Engineer: How does a binder grip a surface where acidic and basic side chains lie among small hydrophobic patches and exposed backbone? That is the problem on this (S)-ureidoglycine aminohydrolase cupin domain-containing protein from Pseudomonadota.

The target sequence: MKVQKISRSVDTDLPEDRGTAGLPGTGRARVSGRQVVIPGSEAFDTGVFECTRGTYRRGVKEAEVMHFLAGAGTFAPDGEEAIEFGAGDALFFAANTEGLWDVRETMRKVYVIF

The starting minibinder, 89 residues long: SLEEEFGVQLEVVRYIIDGVETSVYRIRIPLSNPEAEKIVERLIRRFEDFFRRHYGPGDELFIKLREDYGGYYVLTIILRRYLTEEELQ

This is the structural model for those sequences.
């Protein structure tokens, strides 16, 4: 199929359990997803992602676009001020961006990883 | 199965579009596994050998490695086989 649809991406079931993403000794964020493989662009990772409340250190190795469907929190790039995010926001990441995520409310996003 | 042999999560998508059979393997290797880098190397060699043995001239193998949130390496293997008219029947 050349065109694929995820109806109601904000609240659809995300069957891919991707474990937890939390710092030792802090709350544990569960990570879930639903990948979409785009024919002809299979090297890009695209889909829907959800992360429950928690604090974790993670960067993006490849450039990434995130469009937040739900949630609230901050991302603090190393050496930079924290950036607030919430539903309706989009973040555009250069490759090799490192920082601290503080997810205050379960967040969900549509993402493209180049 | 590769999941059992290597202790990894494996997703496979296969389709035929415009006479090209594409197989996409996406393999998540936990970064918490002290053998993670070795597992990646072994998987790459396994797919390179598989490609050499089962694919022909003009076919393609593409391999990409990245880190993902949730504490995984994500290894993507893309195999493209250009089908003949007979194979499309």
């Amino acid at each position: 199929m050349k065109v694929q649809k995820i109806s109601r991406s904000v609240d659809t079931d995300l069957p891919e359990d991707r474990g937890t993403a939390g710092l030792p000794g802090t709350g544990r964020a569960r990570v879930s997803g639903r990948q979409v493989v785009i024919p002809g662009s299979e090297a890009f990772d695209t889909g829907v992602f959800e992360c429950t409340r928690g604090t974790y250190r993670r960067g993006v190795k490849e450039a990434e676009v995130m469009h937040f469907l739900a949630g609230a929190g901050t991302f603090a790039p190393d050496g930079e001020e924290a950036i607030e995010f919430g539903a309706g926001d989009a973040l555009f990441f250069a490759a090799n961006t490192e920082g601290l995520w503080d997810v205050r409310e379960t967040m969900r996003k549509v993402y493209v990883i180049f | 199965s590769l999941e059992e042999e290597f202790g990894v999560q494996l997703e496979v998508v296969r389709y035929i579009i415009d006479g090209v059979e594409t197989s996409v393997y996406r393999i998540r290797i936990p970064l918490s596994n002290p053998e993670a880098e070795k597992i990646v190397e072994r998987l790459i060699r396994r797919f390179e050998d598989f490609f050499r043995r089962h694919y022909g001239p003009g076919d393609e193998l593409f391999i990409k490695l990245r880190e993902d949130y949730g504490g995984y390496y994500v290894l993507t293997i893309i195999l493209r086989r250009y089908l003949t008219e007979e194979e499309l029947q």

Analyst: It has to cover nonpolar surface while giving polar groups partners to replace the water they lose. Every structure and outcome here comes from a computed prediction, with no measurement behind it.

Engineer: Each variant builds on the best binder so far, the incumbent, and is compared with it. What does E11Q+I78L+R80L do?

Analyst: It scores below the starting design. Binder E11 sits near the like charge of target E16, I78 rests on target E42 and A43, and R80 forms a salt bridge with that E42. The variant has no reliable placement, so blaming the loss of that charge pair is only a guess.

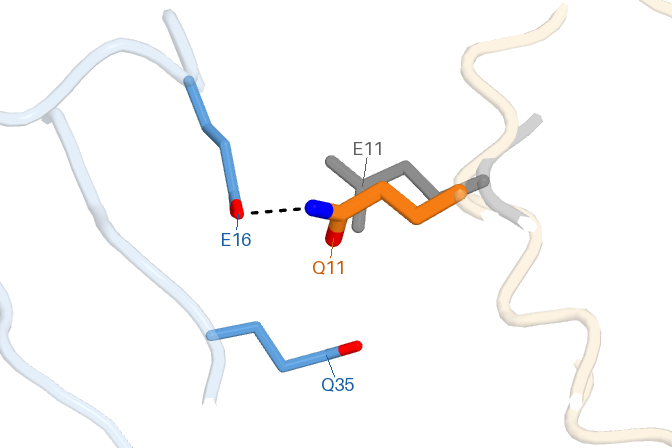
E11Q is shown near target E16 and Q35, with the old side chain gray, the new one orange and target residues blue. Dashes in these pictures mark polar contacts in a single prediction; some don't hold up in repeat predictions, and the text doesn't count them.

Engineer: What about Y15F?

Analyst: Predicted binding is essentially unchanged, and tyrosine stays. Either ring lies against target P39 and E42, so the hydroxyl's hydrogen bond to E42 seems to add little.

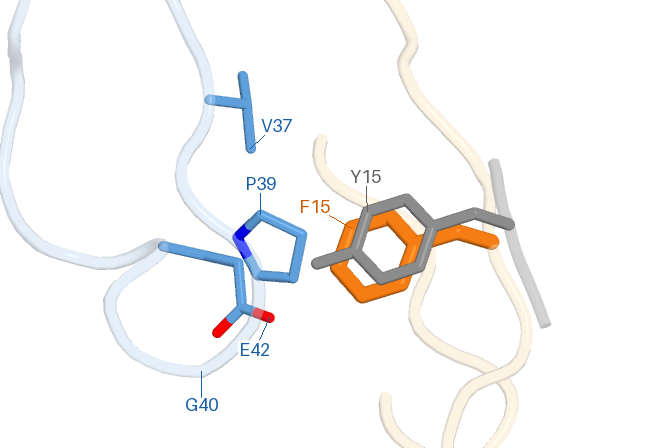
Y15F is shown with target V37, P39 and E42.

Engineer: And K64Y+G70W+I78W?

Analyst: These are predicted to destabilize the complex. In the incumbent, K64 hydrogen-bonds to the backbone of target A43 and F114, G70 grazes the target around V31, and I78 covers target E42 and A43. The large aromatics may not fit, but the variant's position is too uncertain to tell.

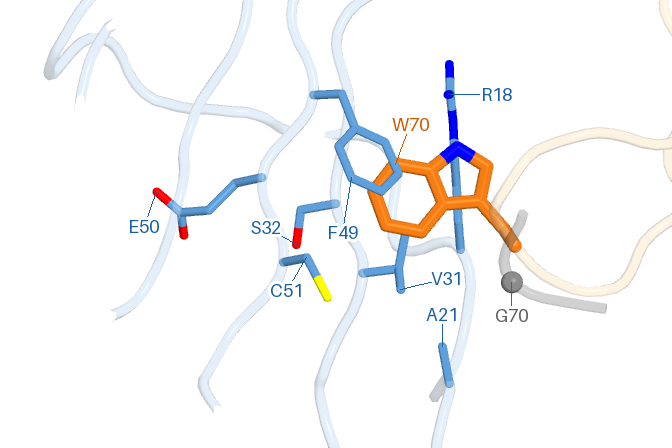
G70W is overlaid on the earlier design's pose, near target R18, V31 and F49.

Engineer: How does G71R fare?

Analyst: It is expected to enhance affinity and becomes the incumbent. Glycine has no lasting contact, whereas arginine hydrogen-bonds to the backbone of target R18 and T20. Those bonds plausibly outweigh its approach to positive target R58, although neighboring contacts also shift, with binder Y69 leaving target F49 for R57 and G59.

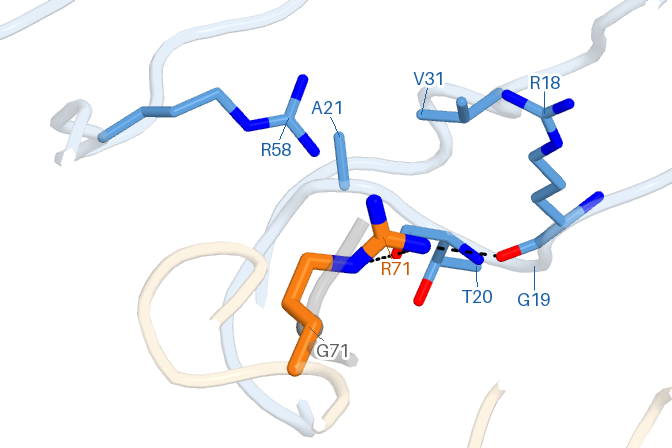
G71R is shown with target R18, T20 and R58.

Engineer: What comes of E11F+Y69E+Y72N?

Analyst: This variant is predicted to bind much more tightly, and all its mutations carry forward. Binder F11 removes a like-charge encounter with target E16 and lies on target Q35 and V37. Binder E69 moves from tyrosine's place around target R58 to F49 and Y56, pairing with target K109 despite acidic E64 nearby. Binder N72 bonds to the backbone of target R18, which tyrosine only brushes. Each could help, but none is isolated.

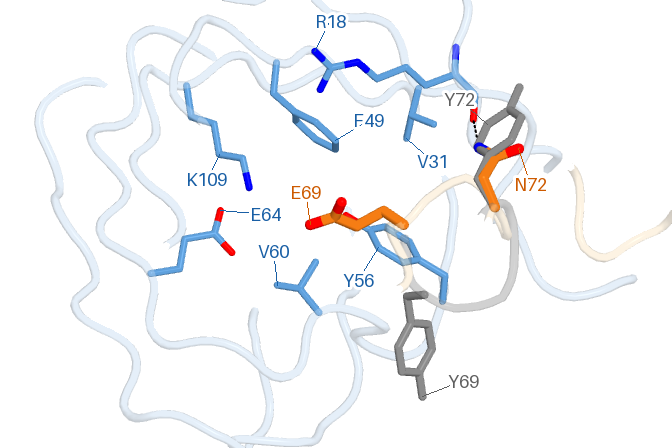
Y69E+Y72N is shown near target R18, F49, Y56 and K109, with the old binder overlaid on the new pose.

Engineer: And F11D+E69Y+G70A?

Analyst: It scores far below the incumbent. Binder D11 gives up the ring's contact with target Q35 and V37. Binder Y69 loses the salt bridge to target K109, though it gains hydrophobic neighbors and a hydrogen bond to target R18, which binder A70 also touches. The losses presumably dominate.

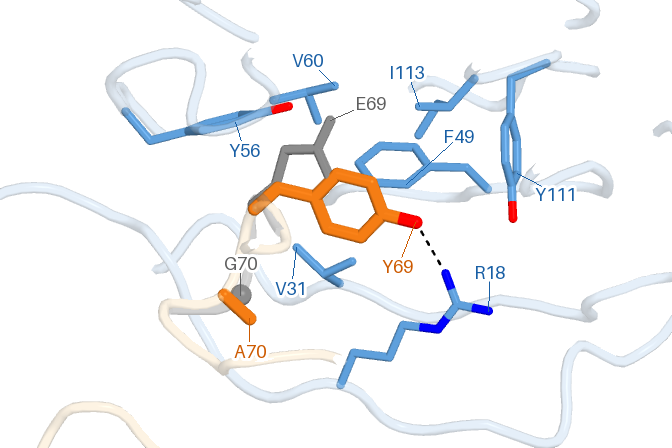
E69Y+G70A is shown with target R18, V31, F49 and I113.

Engineer: What does E60S+G70A+R80K do?

Analyst: It is predicted to stabilize the complex and takes over as incumbent. Binder A70 settles against target G19 and V31, which glycine only skims. Binder K80 preserves the salt bridge to target E42, and position 60 has no persistent contact either way. The added methyl is a tempting explanation, but it is not isolated, and it also appears in the preceding, poorer variant.

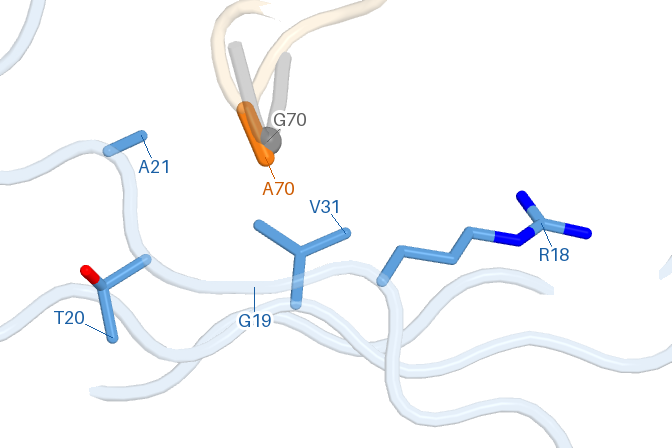
G70A is shown with target G19, T20 and V31.

Engineer: How about R26K?

Analyst: Expected affinity falls, so arginine stays. It hydrogen-bonds to target Q35 and the backbone of target E42 and F44. Lysine forms a salt bridge with target D45 but loses those bonds, suggesting that the branched guanidinium group offers more than charge.

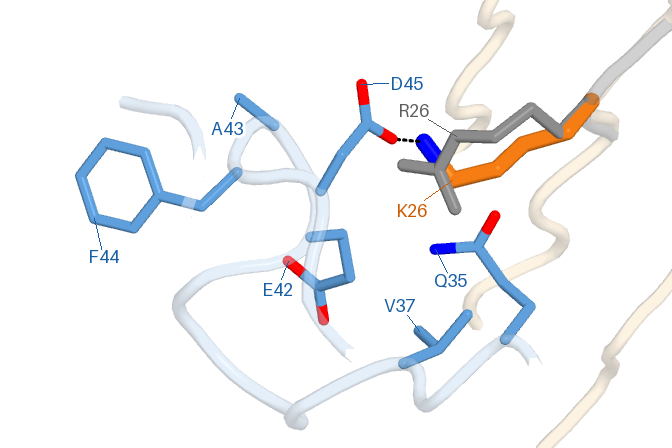
R26K is shown with target Q35, E42, F44 and D45.

Engineer: And R26W?

Analyst: Tryptophan is predicted to bind more weakly. It spreads over target Q35, A43, F44 and D45 without arginine's hydrogen bonds, and binder K64 and R66 lose contacts too. Bulk appears a poor substitute at this polar spot.

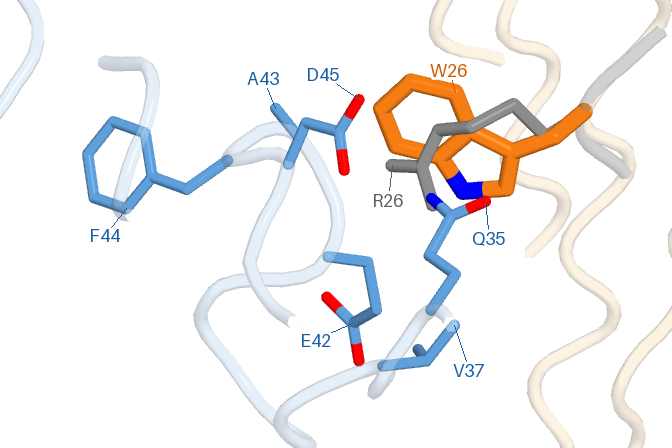
R26W is shown with target Q35, A43, F44 and D45.

Engineer: What happens with V13E+K64R+A70G?

Analyst: A large drop in affinity is predicted. Binder E13 puts a charge where valine meets hydrophobic target V37, and G70 gives up the fit against target G19 and V31. Either could outweigh the new salt bridge from binder R64 to target E62, but their effects cannot be separated.

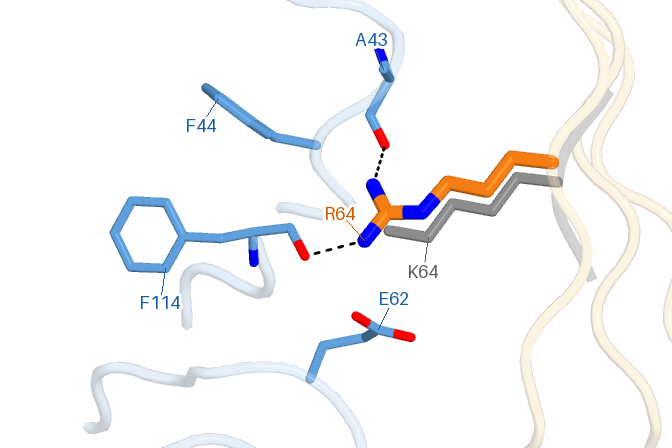
K64R is shown with target A43, E62 and F114.

Engineer: What about F11Y?

Analyst: It scores level with the incumbent, which keeps phenylalanine. Both rings cover target Q35 and V37, and the hydroxyl finds no evident partner.

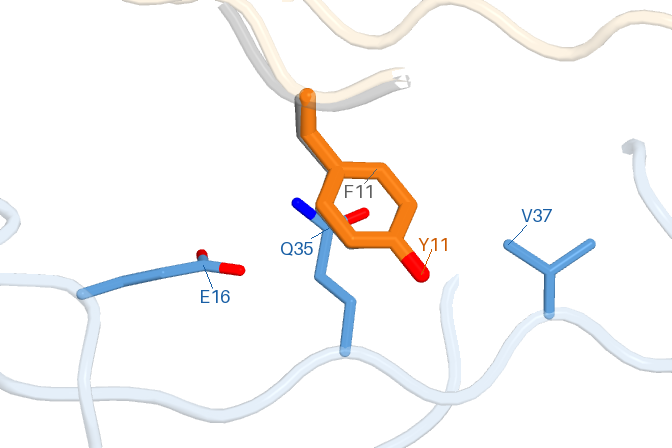
F11Y is shown with target E16, Q35 and V37.

Engineer: And I78V?

Analyst: Expected affinity holds steady, and isoleucine remains. Valine still reaches target E42 but no longer A43, so that contact looks dispensable, though a new salt bridge from binder R28 to target D45 may compensate.

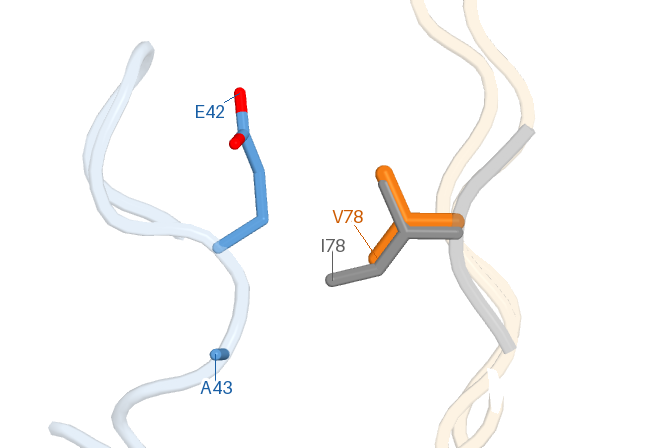
I78V is shown with target E42 and A43.

Engineer: How does Y15V+T22A+R26S do?

Analyst: It is predicted to destabilize the complex severely. Binder V15 touches target V37 and P39 but leaves E42, while binder A22 stays against that glutamate. Of arginine's contacts, binder S26 keeps only the hydrogen bond to target Q35. Binder F11 also slips off target Q35 and V37, so several losses probably add up.

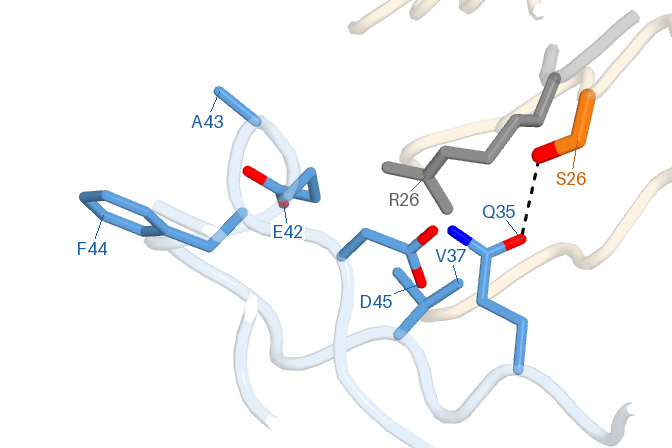
R26S is shown with target Q35, E42, F44 and D45.

Engineer: What of R26K+I63L+I78V?

Analyst: It scores about the same as the incumbent and is not adopted. Binder K26 again trades hydrogen bonds for a salt bridge to target D45, V78 lets go of target A43, and position 63 has no consistent target contact before or after. The contacts do not explain why lysine is tolerated here when it scores lower alone.

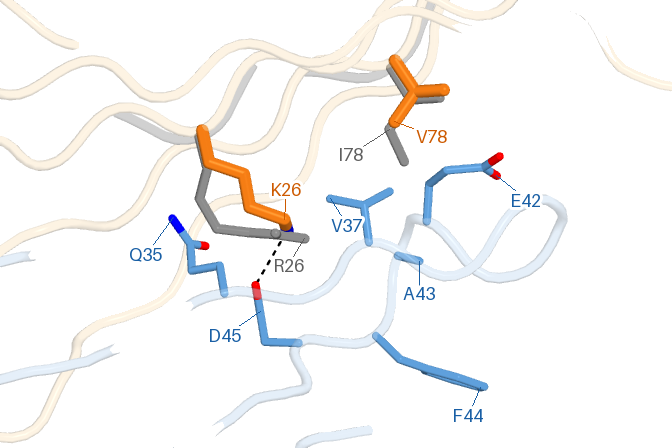
R26K+I78V is shown with target Q35, E42, A43 and D45.

Engineer: And R66V?

Analyst: This is expected to reduce affinity sharply. Arginine lies along target D45, E62 and I113 and forms a salt bridge with D45, whereas valine reaches only E62. Both length and positive charge seem to matter in this acidic patch.

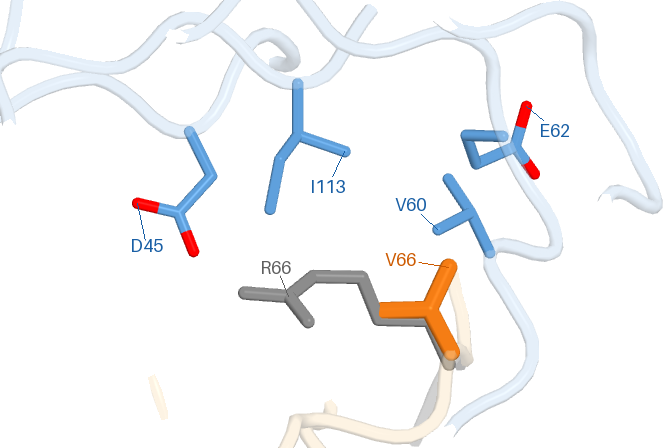
R66V is shown with target D45, E62 and I113.

Engineer: What does R26S do alone?

Analyst: Weaker binding is predicted. Serine holds target Q35 but cannot reach the backbone of target E42 and F44, and binder F11 loses target V37. The decline is smaller than with Y15V+T22A+R26S, implying that the accompanying mutations add a cost.

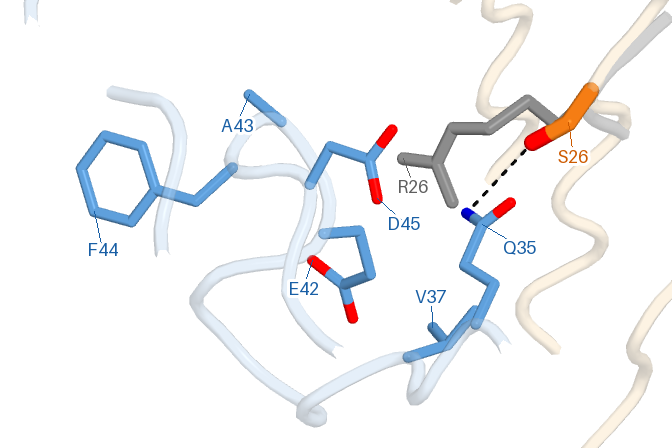
R26S is shown with target Q35, V37, E42 and F44.

Engineer: How about R66H+E67H+D68T?

Analyst: It scores below the incumbent. Binder H66 replaces the salt bridge to target D45 with a hydrogen bond, H67 loses glutamate's salt bridge to target K61, and position 68 remains peripheral. Keeping a polar link to target D45 may be why this costs less than R66V, though the mutations are entangled.

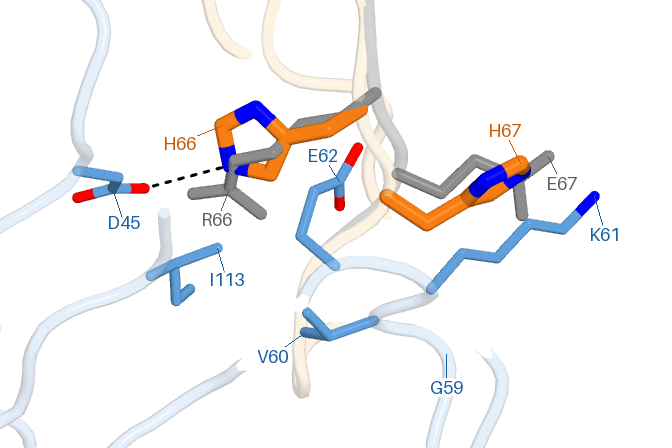
R66H+E67H is shown with target D45, K61 and E62.

Engineer: Which design comes out best overall?

Analyst: The one carrying E11F+E60S+Y69E+G70A+G71R+Y72N+R80K. It is predicted to bind far more tightly than the start, with a confidently modelled interface.

Its sequence: SLEEEFGVQLFVVRYIIDGVETSVYRIRIPLSNPEAEKIVERLIRRFEDFFRRHYGPGDSLFIKLREDEARNYVLTIILKRYLTEEELQ

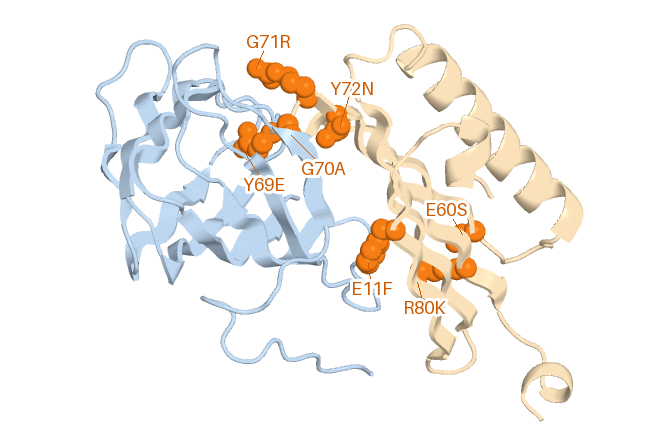
The whole final complex shows the target in pale blue, the binder in pale orange and side chains that differ from the start as orange spheres.

Engineer: So what does this target want from a binder?

Analyst: The predictions favor long, positive side chains facing its acidic patch. The clearest cases are binder R66, paired with target D45, and binder R26, bonded to target Q35 and nearby backbone. Either arginine or lysine at binder position 80 pairs with target E42.

Beside that patch, they favor an aromatic ring at binder positions 11 and 15, with nonpolar V13 between, covering target Q35, V37 and P39. Phenylalanine and tyrosine serve about equally.

Around the binder's loop, they favor arginine over glycine at 71, although its backbone bonds are not evident in the final model. Binder E69 against target F49 and Y56, small A70 against target G19 and V31, and N72 bonded to the backbone of target R18 are supported only in combinations.

The predictions argue against shortening binder R26 or R66, or replacing R26 with tryptophan. Less directly, they discourage acids facing target V37 and the joint addition of bulky aromatics at binder positions 64, 70 and 78.